# Varying a helical minibinder against a Streptomyces NTF2 family protein

The target is a nuclear transport factor 2 (NTF2) family protein from Streptomyces. Its binding site lies mostly across beta strands, with neighboring loops and a stretch of helix completing the surface. The binder is a 63-residue miniprotein with two helices.

Target sequence: MTTHLTGDAAVAAALTHLLTEHPQLDALTWAVGETPGVLTGRQYAETGHGEIIDACADILGGHVVRSSQQHPAGGHGVAQLVTIYDEVPVEVWASYMLPEGSLTAAELRHVLTGRRLGTVADLEGGDDA

Starting binder: SEAAREYLREQKRDFERRVREVREQIEKYKGHPIIRMLLKRALRRLIEWFEEFEREFKREYGL

Predicted starting complex, target first:
């Protein structure tokens, strides 16, 4: 056995060390014991696209997984990061609301109404583009 | 209807890329069962959301 700090005792020690070295990460809500042996951090936001999770990846390493999709009826997105810190598995995630009438949805409605592609030519006086 | 189909194809392509990225992470962590479990959970969540998005989009735009 490498240490006697296994399970949630190791998680608590890792959290203390993490926040000591990177105090800006206290912006997340951290939990010990939600998944045994895993340090969990989370944020529930009404806006944005989970940028705090990108910041976590810059600090802790790893690759962000996004499950957010644009949906005309509305919805939410999630950004997740799974990585290791102090040999402890770390899972951080943020949820956020997808705004009504997003640029993607508005763009799609424009295309679905059959708008011609000559708009650029109208503005700049060029050929039909 | 054609524009909606093209948008859905683009979203499916992006979804498939994201799935590949997560599967690559899972392979990277051979020997780390807890991390693999967390990544598989993230992958399941990604798939479930895309299936829901696809179903709702098709209903909304008559596809």

All structures and binding effects described here are computed predictions, not measurements. Each round makes one substitution in the current lead, the best design so far.

## Round 1: F57D

Binder F57, late in helix 2, rests against target P72. Can aspartate take its place?

The result is a predicted loss. D57 finds no stable partner, the binder repositions, and its F53 and Y61 lose target Q69 and P72, respectively. A short, charged side chain probably cannot replace the ring's nonpolar packing.

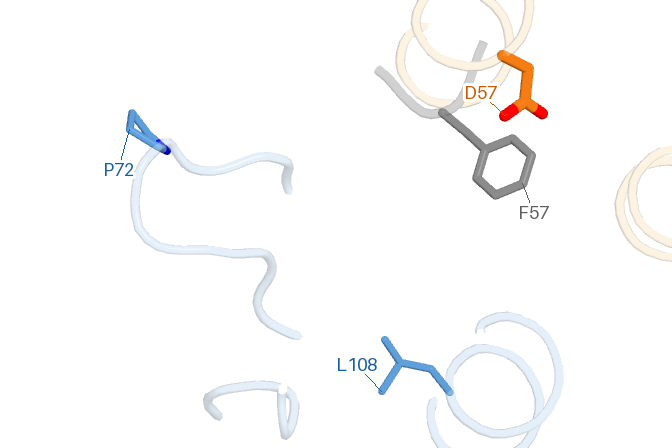
F57D near target P72 and L108, with the old side chain in gray, the new one in orange and target residues in blue. Only one of the repeated predictions is pictured each time, with dashes for its possible hydrogen bonds; the description keeps to bonds found in a majority of the models.

## Round 2: Y61V

One turn along, binder Y61 also touches target P72. What does valine do here?

Predicted binding is about the same, so the lead stays. The binder settles differently, with V61 against target L112 and binder F53 trading target Q69 for T104. The new contacts may offset the lost ones.

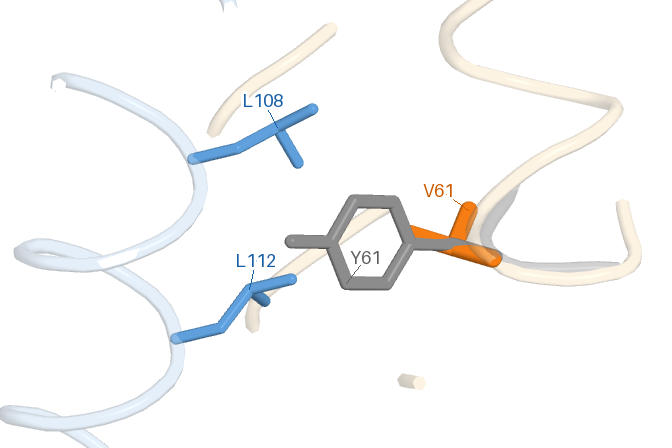
Y61V beside target L108 and L112, with the old binder overlaid on the new pose.

## Round 3: I35M

Early in helix 2, binder I35 meets target I84 and P89. How does methionine compare?

It is a better predicted binder, and M35 is carried forward. Methionine keeps both partners and adds target V82 and T83, although binder L46 loses target S67. Its longer, flexible chain likely follows this largely nonpolar patch more closely.

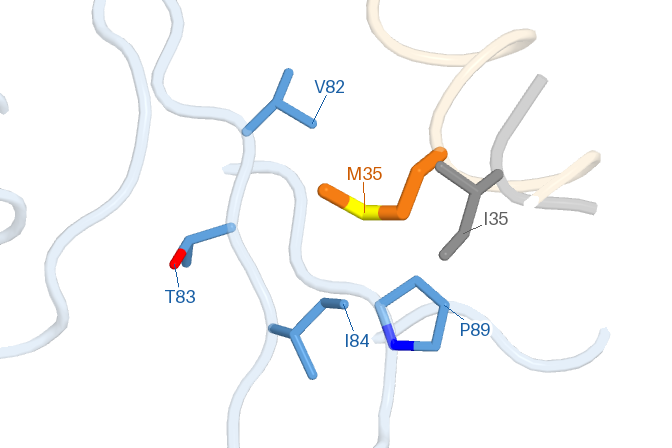
I35M among target V82, T83, I84 and P89.

## Round 4: R45V

In the current lead, binder R45, midway along helix 2, hydrogen-bonds to target Q80 and forms a salt bridge with E91. What happens with valine?

The substitution brings a predicted gain and joins the lead. V45 gives up both polar interactions and sits against target W93. Binder R41, L46 and W49 gain contacts with target W93, S67 and G77, respectively, suggesting that compact valine helps its neighbors settle.

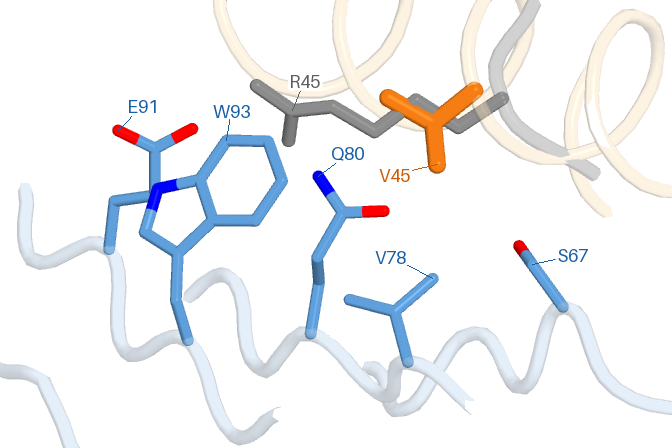
R45V with target S67, V78, Q80, E91 and W93.

## Round 5: V45S

Binder V45 now leans on target W93. Would serine serve there?

This variant is expected to be a weaker binder. S45 only grazes target S67 and Q80, while binder L46 loses its packing and backbone hydrogen bond with S67. Serine is probably too small and polar to fill valine's space.

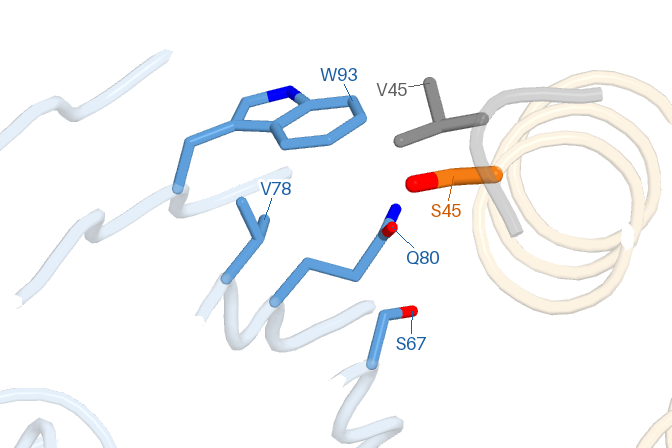
V45S near target S67, V78, Q80 and W93.

## Round 6: A42M

Binder A42, in helix 2, touches target V65. What comes of lengthening it to methionine?

Predicted binding hardly changes, and alanine stays. M42 reaches target H63, V65, Q80, L81 and V82, but the binder moves, separating its V22 from target V65 and its L46 from target S67. The added packing seems to be paid for elsewhere.

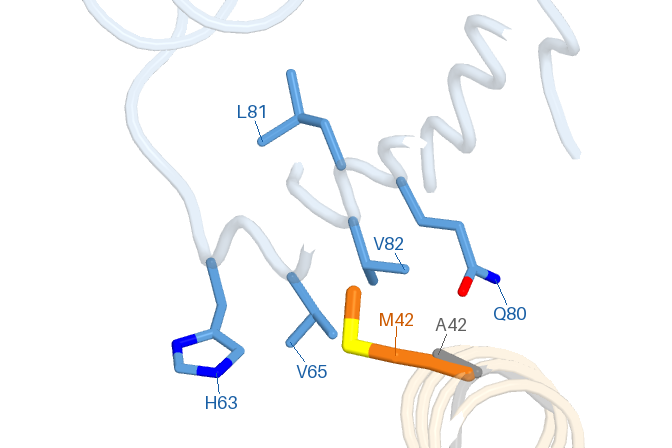
A42M with target H63, V65, Q80, L81 and V82, the old binder superimposed on the new pose.

## Round 7: V45A

Can alanine stand in for binder V45 against target W93?

Alanine makes a poorer predicted binder. It leaves W93 and only brushes target S67 and Q80, and binder L46 loses its backbone hydrogen bond to S67. Nonpolar character alone appears insufficient without valine's branches.

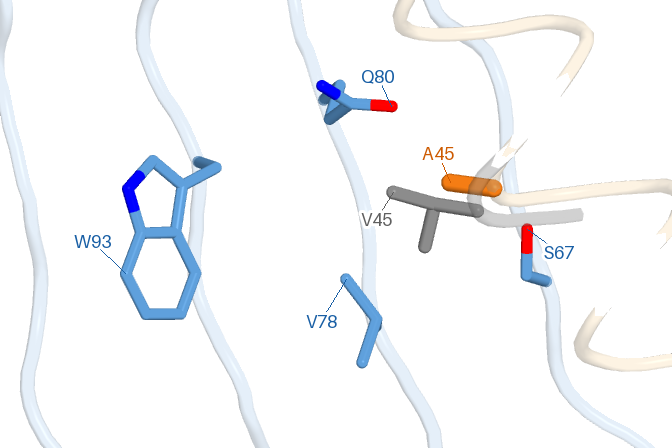
V45A beside target S67, V78, Q80 and W93.

## Round 8: R18I

From helix 1, binder R18 hydrogen-bonds to the backbone of target R66 and S68. How does isoleucine fare?

The predicted loss is large. I18 makes no lasting contact with the target. Arginine's long side chain can donate hydrogen bonds to a strand's exposed carbonyls, so isoleucine, with neither the reach nor the donors, likely removes an anchor.

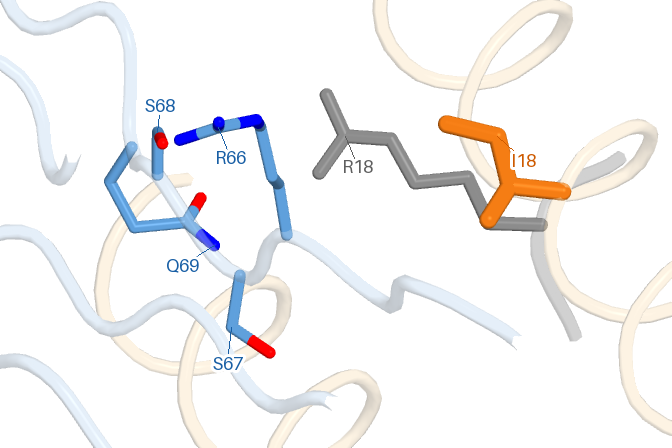
R18I alongside target R66, S67, S68 and Q69.

## Round 9: L38F

Binder L38, in helix 2, nestles among target V38, V82 and E91. Does phenylalanine suit this spot?

The design is expected to be a much weaker binder. F38 keeps those partners, adds target P89 and V90, and makes a backbone hydrogen bond to target Q80. These contacts do not explain the loss, though the rigid ring may crowd a space that fits leucine.

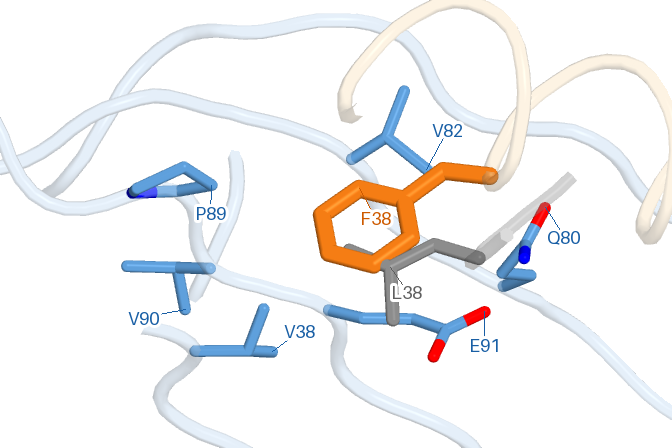
L38F among target V38, Q80, V82, P89, V90 and E91.

## Round 10: W49D

Binder W49, in helix 2, spreads over target S67, H76, G77 and V78. What if it becomes aspartate?

A predicted loss follows. D49 retains only S67, and the backbone hydrogen bond from binder L46 to that residue disappears. One plausible cost is partly burying a negative charge with nothing to balance it.

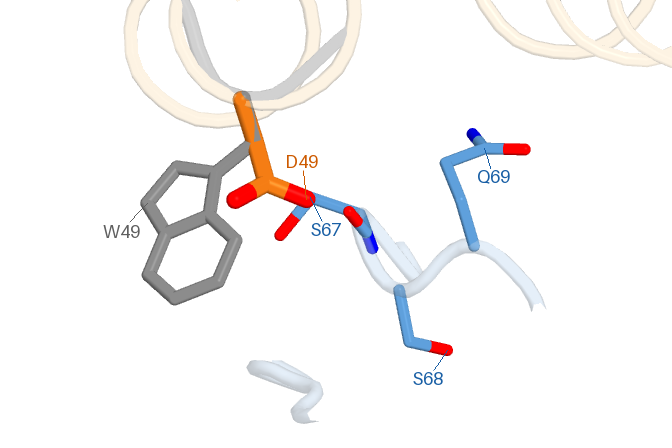
W49D near target S67, S68 and Q69, with the old binder aligned to the new pose.

## Round 11: Y29I

Binder Y29, in helix 1, lies against target H63 and hydrogen-bonds to it. Can isoleucine do the job?

It gives a poorer predicted binder. I29 has no consistent target partner, and binder Q25, R41 and A42 lose target H63, W93 and V65, respectively. Tyrosine's reach and hydroxyl may steady this part of the interface.

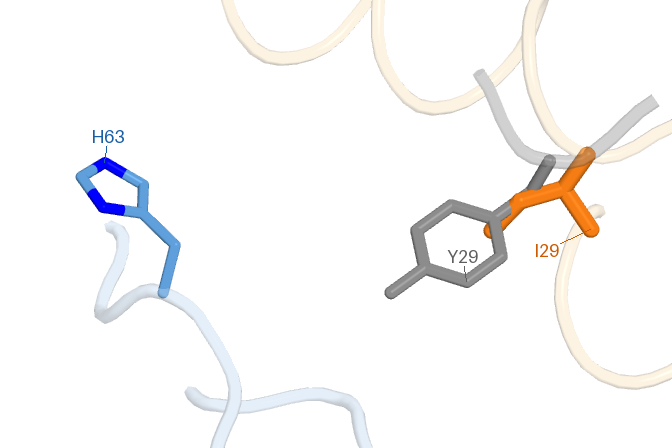
Y29I next to target H63.

## Round 12: W49V

Binder W49 still covers target S67, H76, G77 and V78. How does valine perform in its place?

Predicted binding is essentially level, and the lead keeps tryptophan. Like aspartate, V49 touches only S67. That comparison suggests aspartate's penalty comes from its charge or polarity more than from the missing ring.

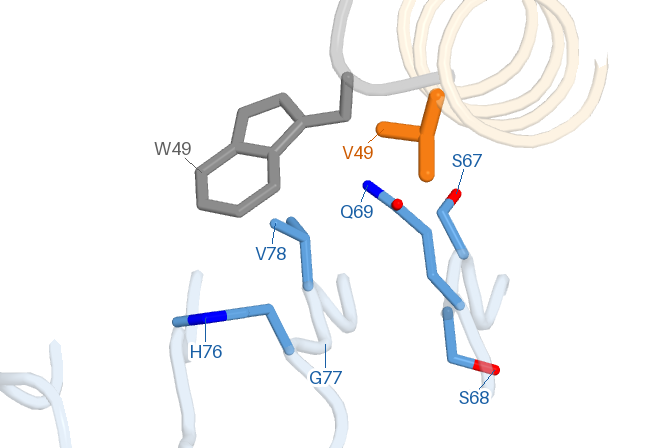
W49V with target S67, S68, Q69, H76, G77 and V78.

## Round 13: Y7F

Binder Y7, early in helix 1, contacts target L112 and hydrogen-bonds to the backbone of target Q70. What happens with phenylalanine, which lacks the hydroxyl?

There is little predicted change, so tyrosine remains. F7 loses the hydrogen bond but lies against target L108 and L112. Ring packing against these helix leucines appears to be enough.

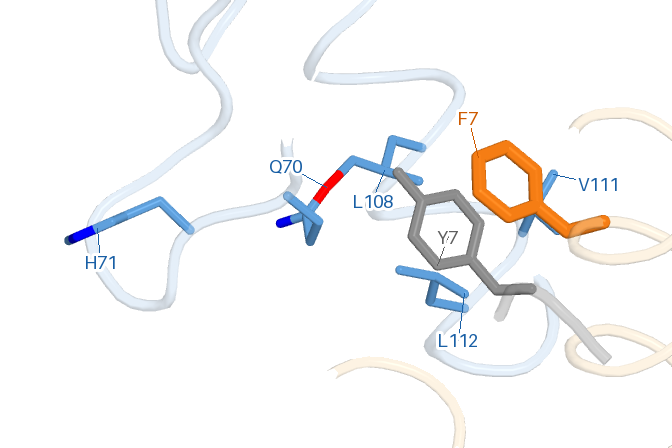
Y7F near target Q70, H71, L108, V111 and L112.

## Round 14: A3G

Binder A3, at the start of helix 1, has no persistent target contact in the current lead. Does trimming it to glycine matter?

The variant is expected to bind about as well and is not adopted. G3 merely skims target V111 and G114, consistent with a peripheral position.

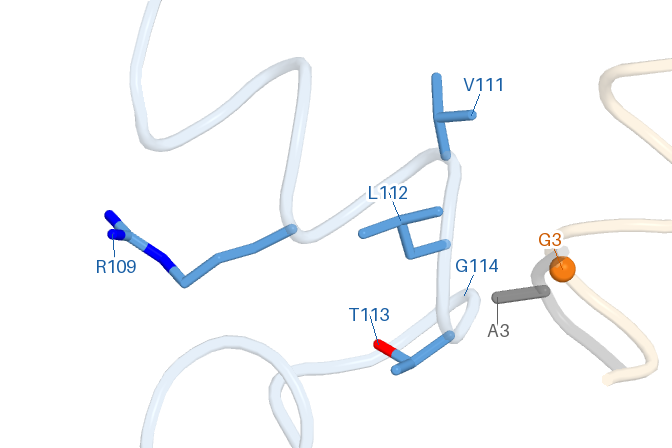
A3G beside target R109, V111, L112, T113 and G114.

## Round 15: V45H

Binder V45 sits against the aromatic ring of target W93. How does histidine, itself a ring, compare?

The outcome is a predicted loss. H45 still touches W93, but binder L46 loses its backbone hydrogen bond to target S67. Reaching W93 seems insufficient when the side chain is bulkier and more polar.

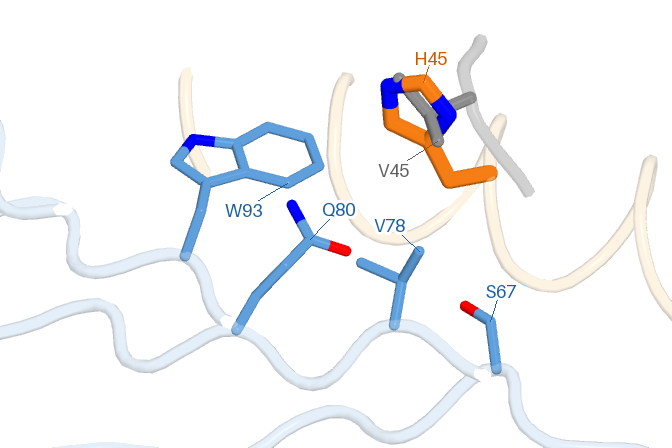
V45H with target S67, V78, Q80 and W93.

## Round 16: L39F

Binder L39, in helix 2, contacts target V82. Does phenylalanine suit this position?

This design is expected to be a stronger binder and becomes the current lead. F39 keeps V82 and adds target H63. The broader ring likely bridges the two strand residues in a way leucine cannot.

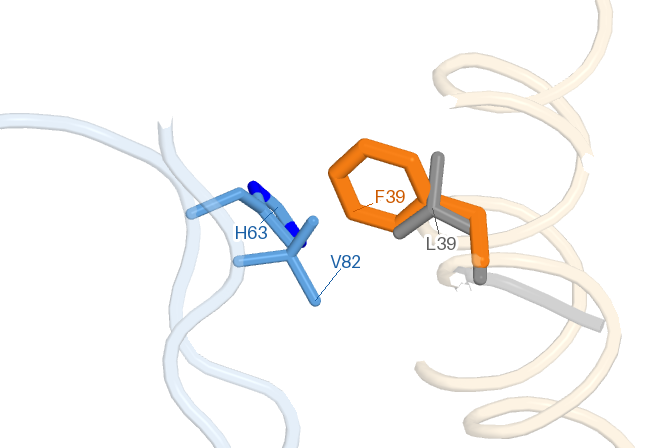
L39F with target H63 and V82.

## Round 17: F50L

Binder F50, in helix 2, rests on target Q69. Can leucine replace it?

The variant is a poorer predicted binder. L50 loses steady touch with the target, and binder Y7 and R18 lose their hydrogen bonds to the backbone of target Q70 and S68, respectively. The ring may hold that target segment in position for helix 1.

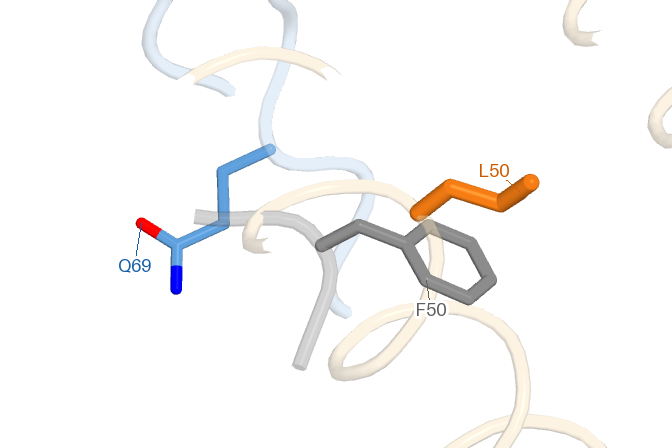
F50L next to target Q69.

## Round 18: V45L

What if binder V45, in contact with target W93, grows by one carbon to leucine?

Leucine brings a predicted loss. L45 misses W93 and makes only glancing contact with target S67, V78 and Q80, while binder W49 and Y61 lose target H76 and P72, respectively. Both side chains are nonpolar, so shape probably matters: valine branches closer to the backbone.

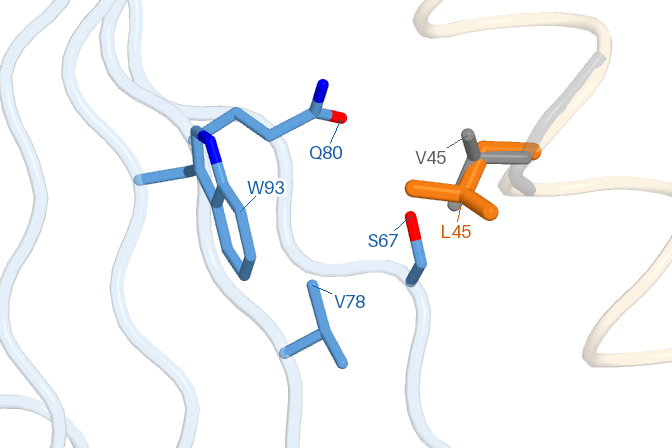
V45L near target S67, V78, Q80 and W93.

## Round 19: V45R

Binder V45 contacts target W93 in a lead that now includes F39. How does the original arginine fare in this setting?

It is expected to be a weaker binder. R45 touches W93 without recovering its earlier polar interactions, and binder R41, W49 and F50 lose target W93, G77 and Q69, respectively. The long side chain likely disturbs its neighbors.

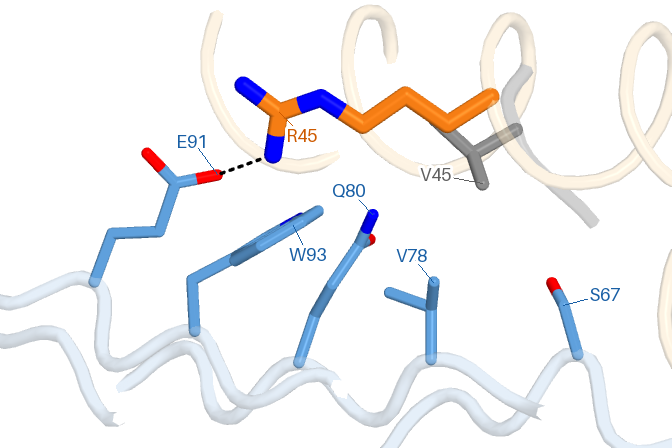
V45R with target S67, V78, Q80, E91 and W93.

## The resulting design: I35M, L39F and R45V

The best design of the series carries I35M, L39F and R45V, all in helix 2. It is a far better predicted binder than the start, and its interface is modelled with confidence.

Final binder: SEAAREYLREQKRDFERRVREVREQIEKYKGHPIMRMLFKRALRVLIEWFEEFEREFKREYGL

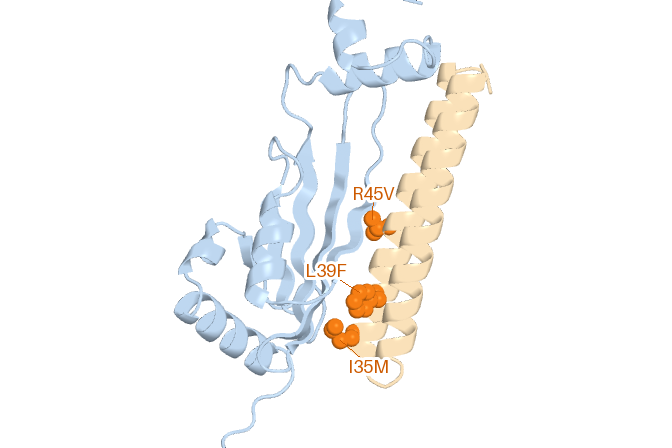
The whole final complex, with the target in pale blue, the binder in pale orange and the side chains that differ from the start as orange spheres.

## What this target wants from a binder

The predictions favor closely fitted nonpolar side chains along helix 2: flexible methionine at 35 for target V82, T83, I84 and P89, leucine at 38, phenylalanine at 39 for target H63 and V82, and compact valine at 45 beside target W93. They also favor keeping binder F50 and F57. On helix 1, they favor long side chains that form hydrogen bonds, above all R18 to the backbone of target R66 and S68, and also Y29 to target H63.

Substitutions to avoid, by these predictions, are isoleucine at binder 18 or 29, phenylalanine at 38, aspartate at 49 or 57, leucine at 50, and the smaller or larger alternatives to valine tried at 45. Binder positions 3, 7, 42, 49 and 61 each tolerate at least one change. Extra contacts alone do not ensure a predicted gain: phenylalanine adds them at both 38 and 39, with opposite results, so each side chain seems to need the right shape for its own patch of the target.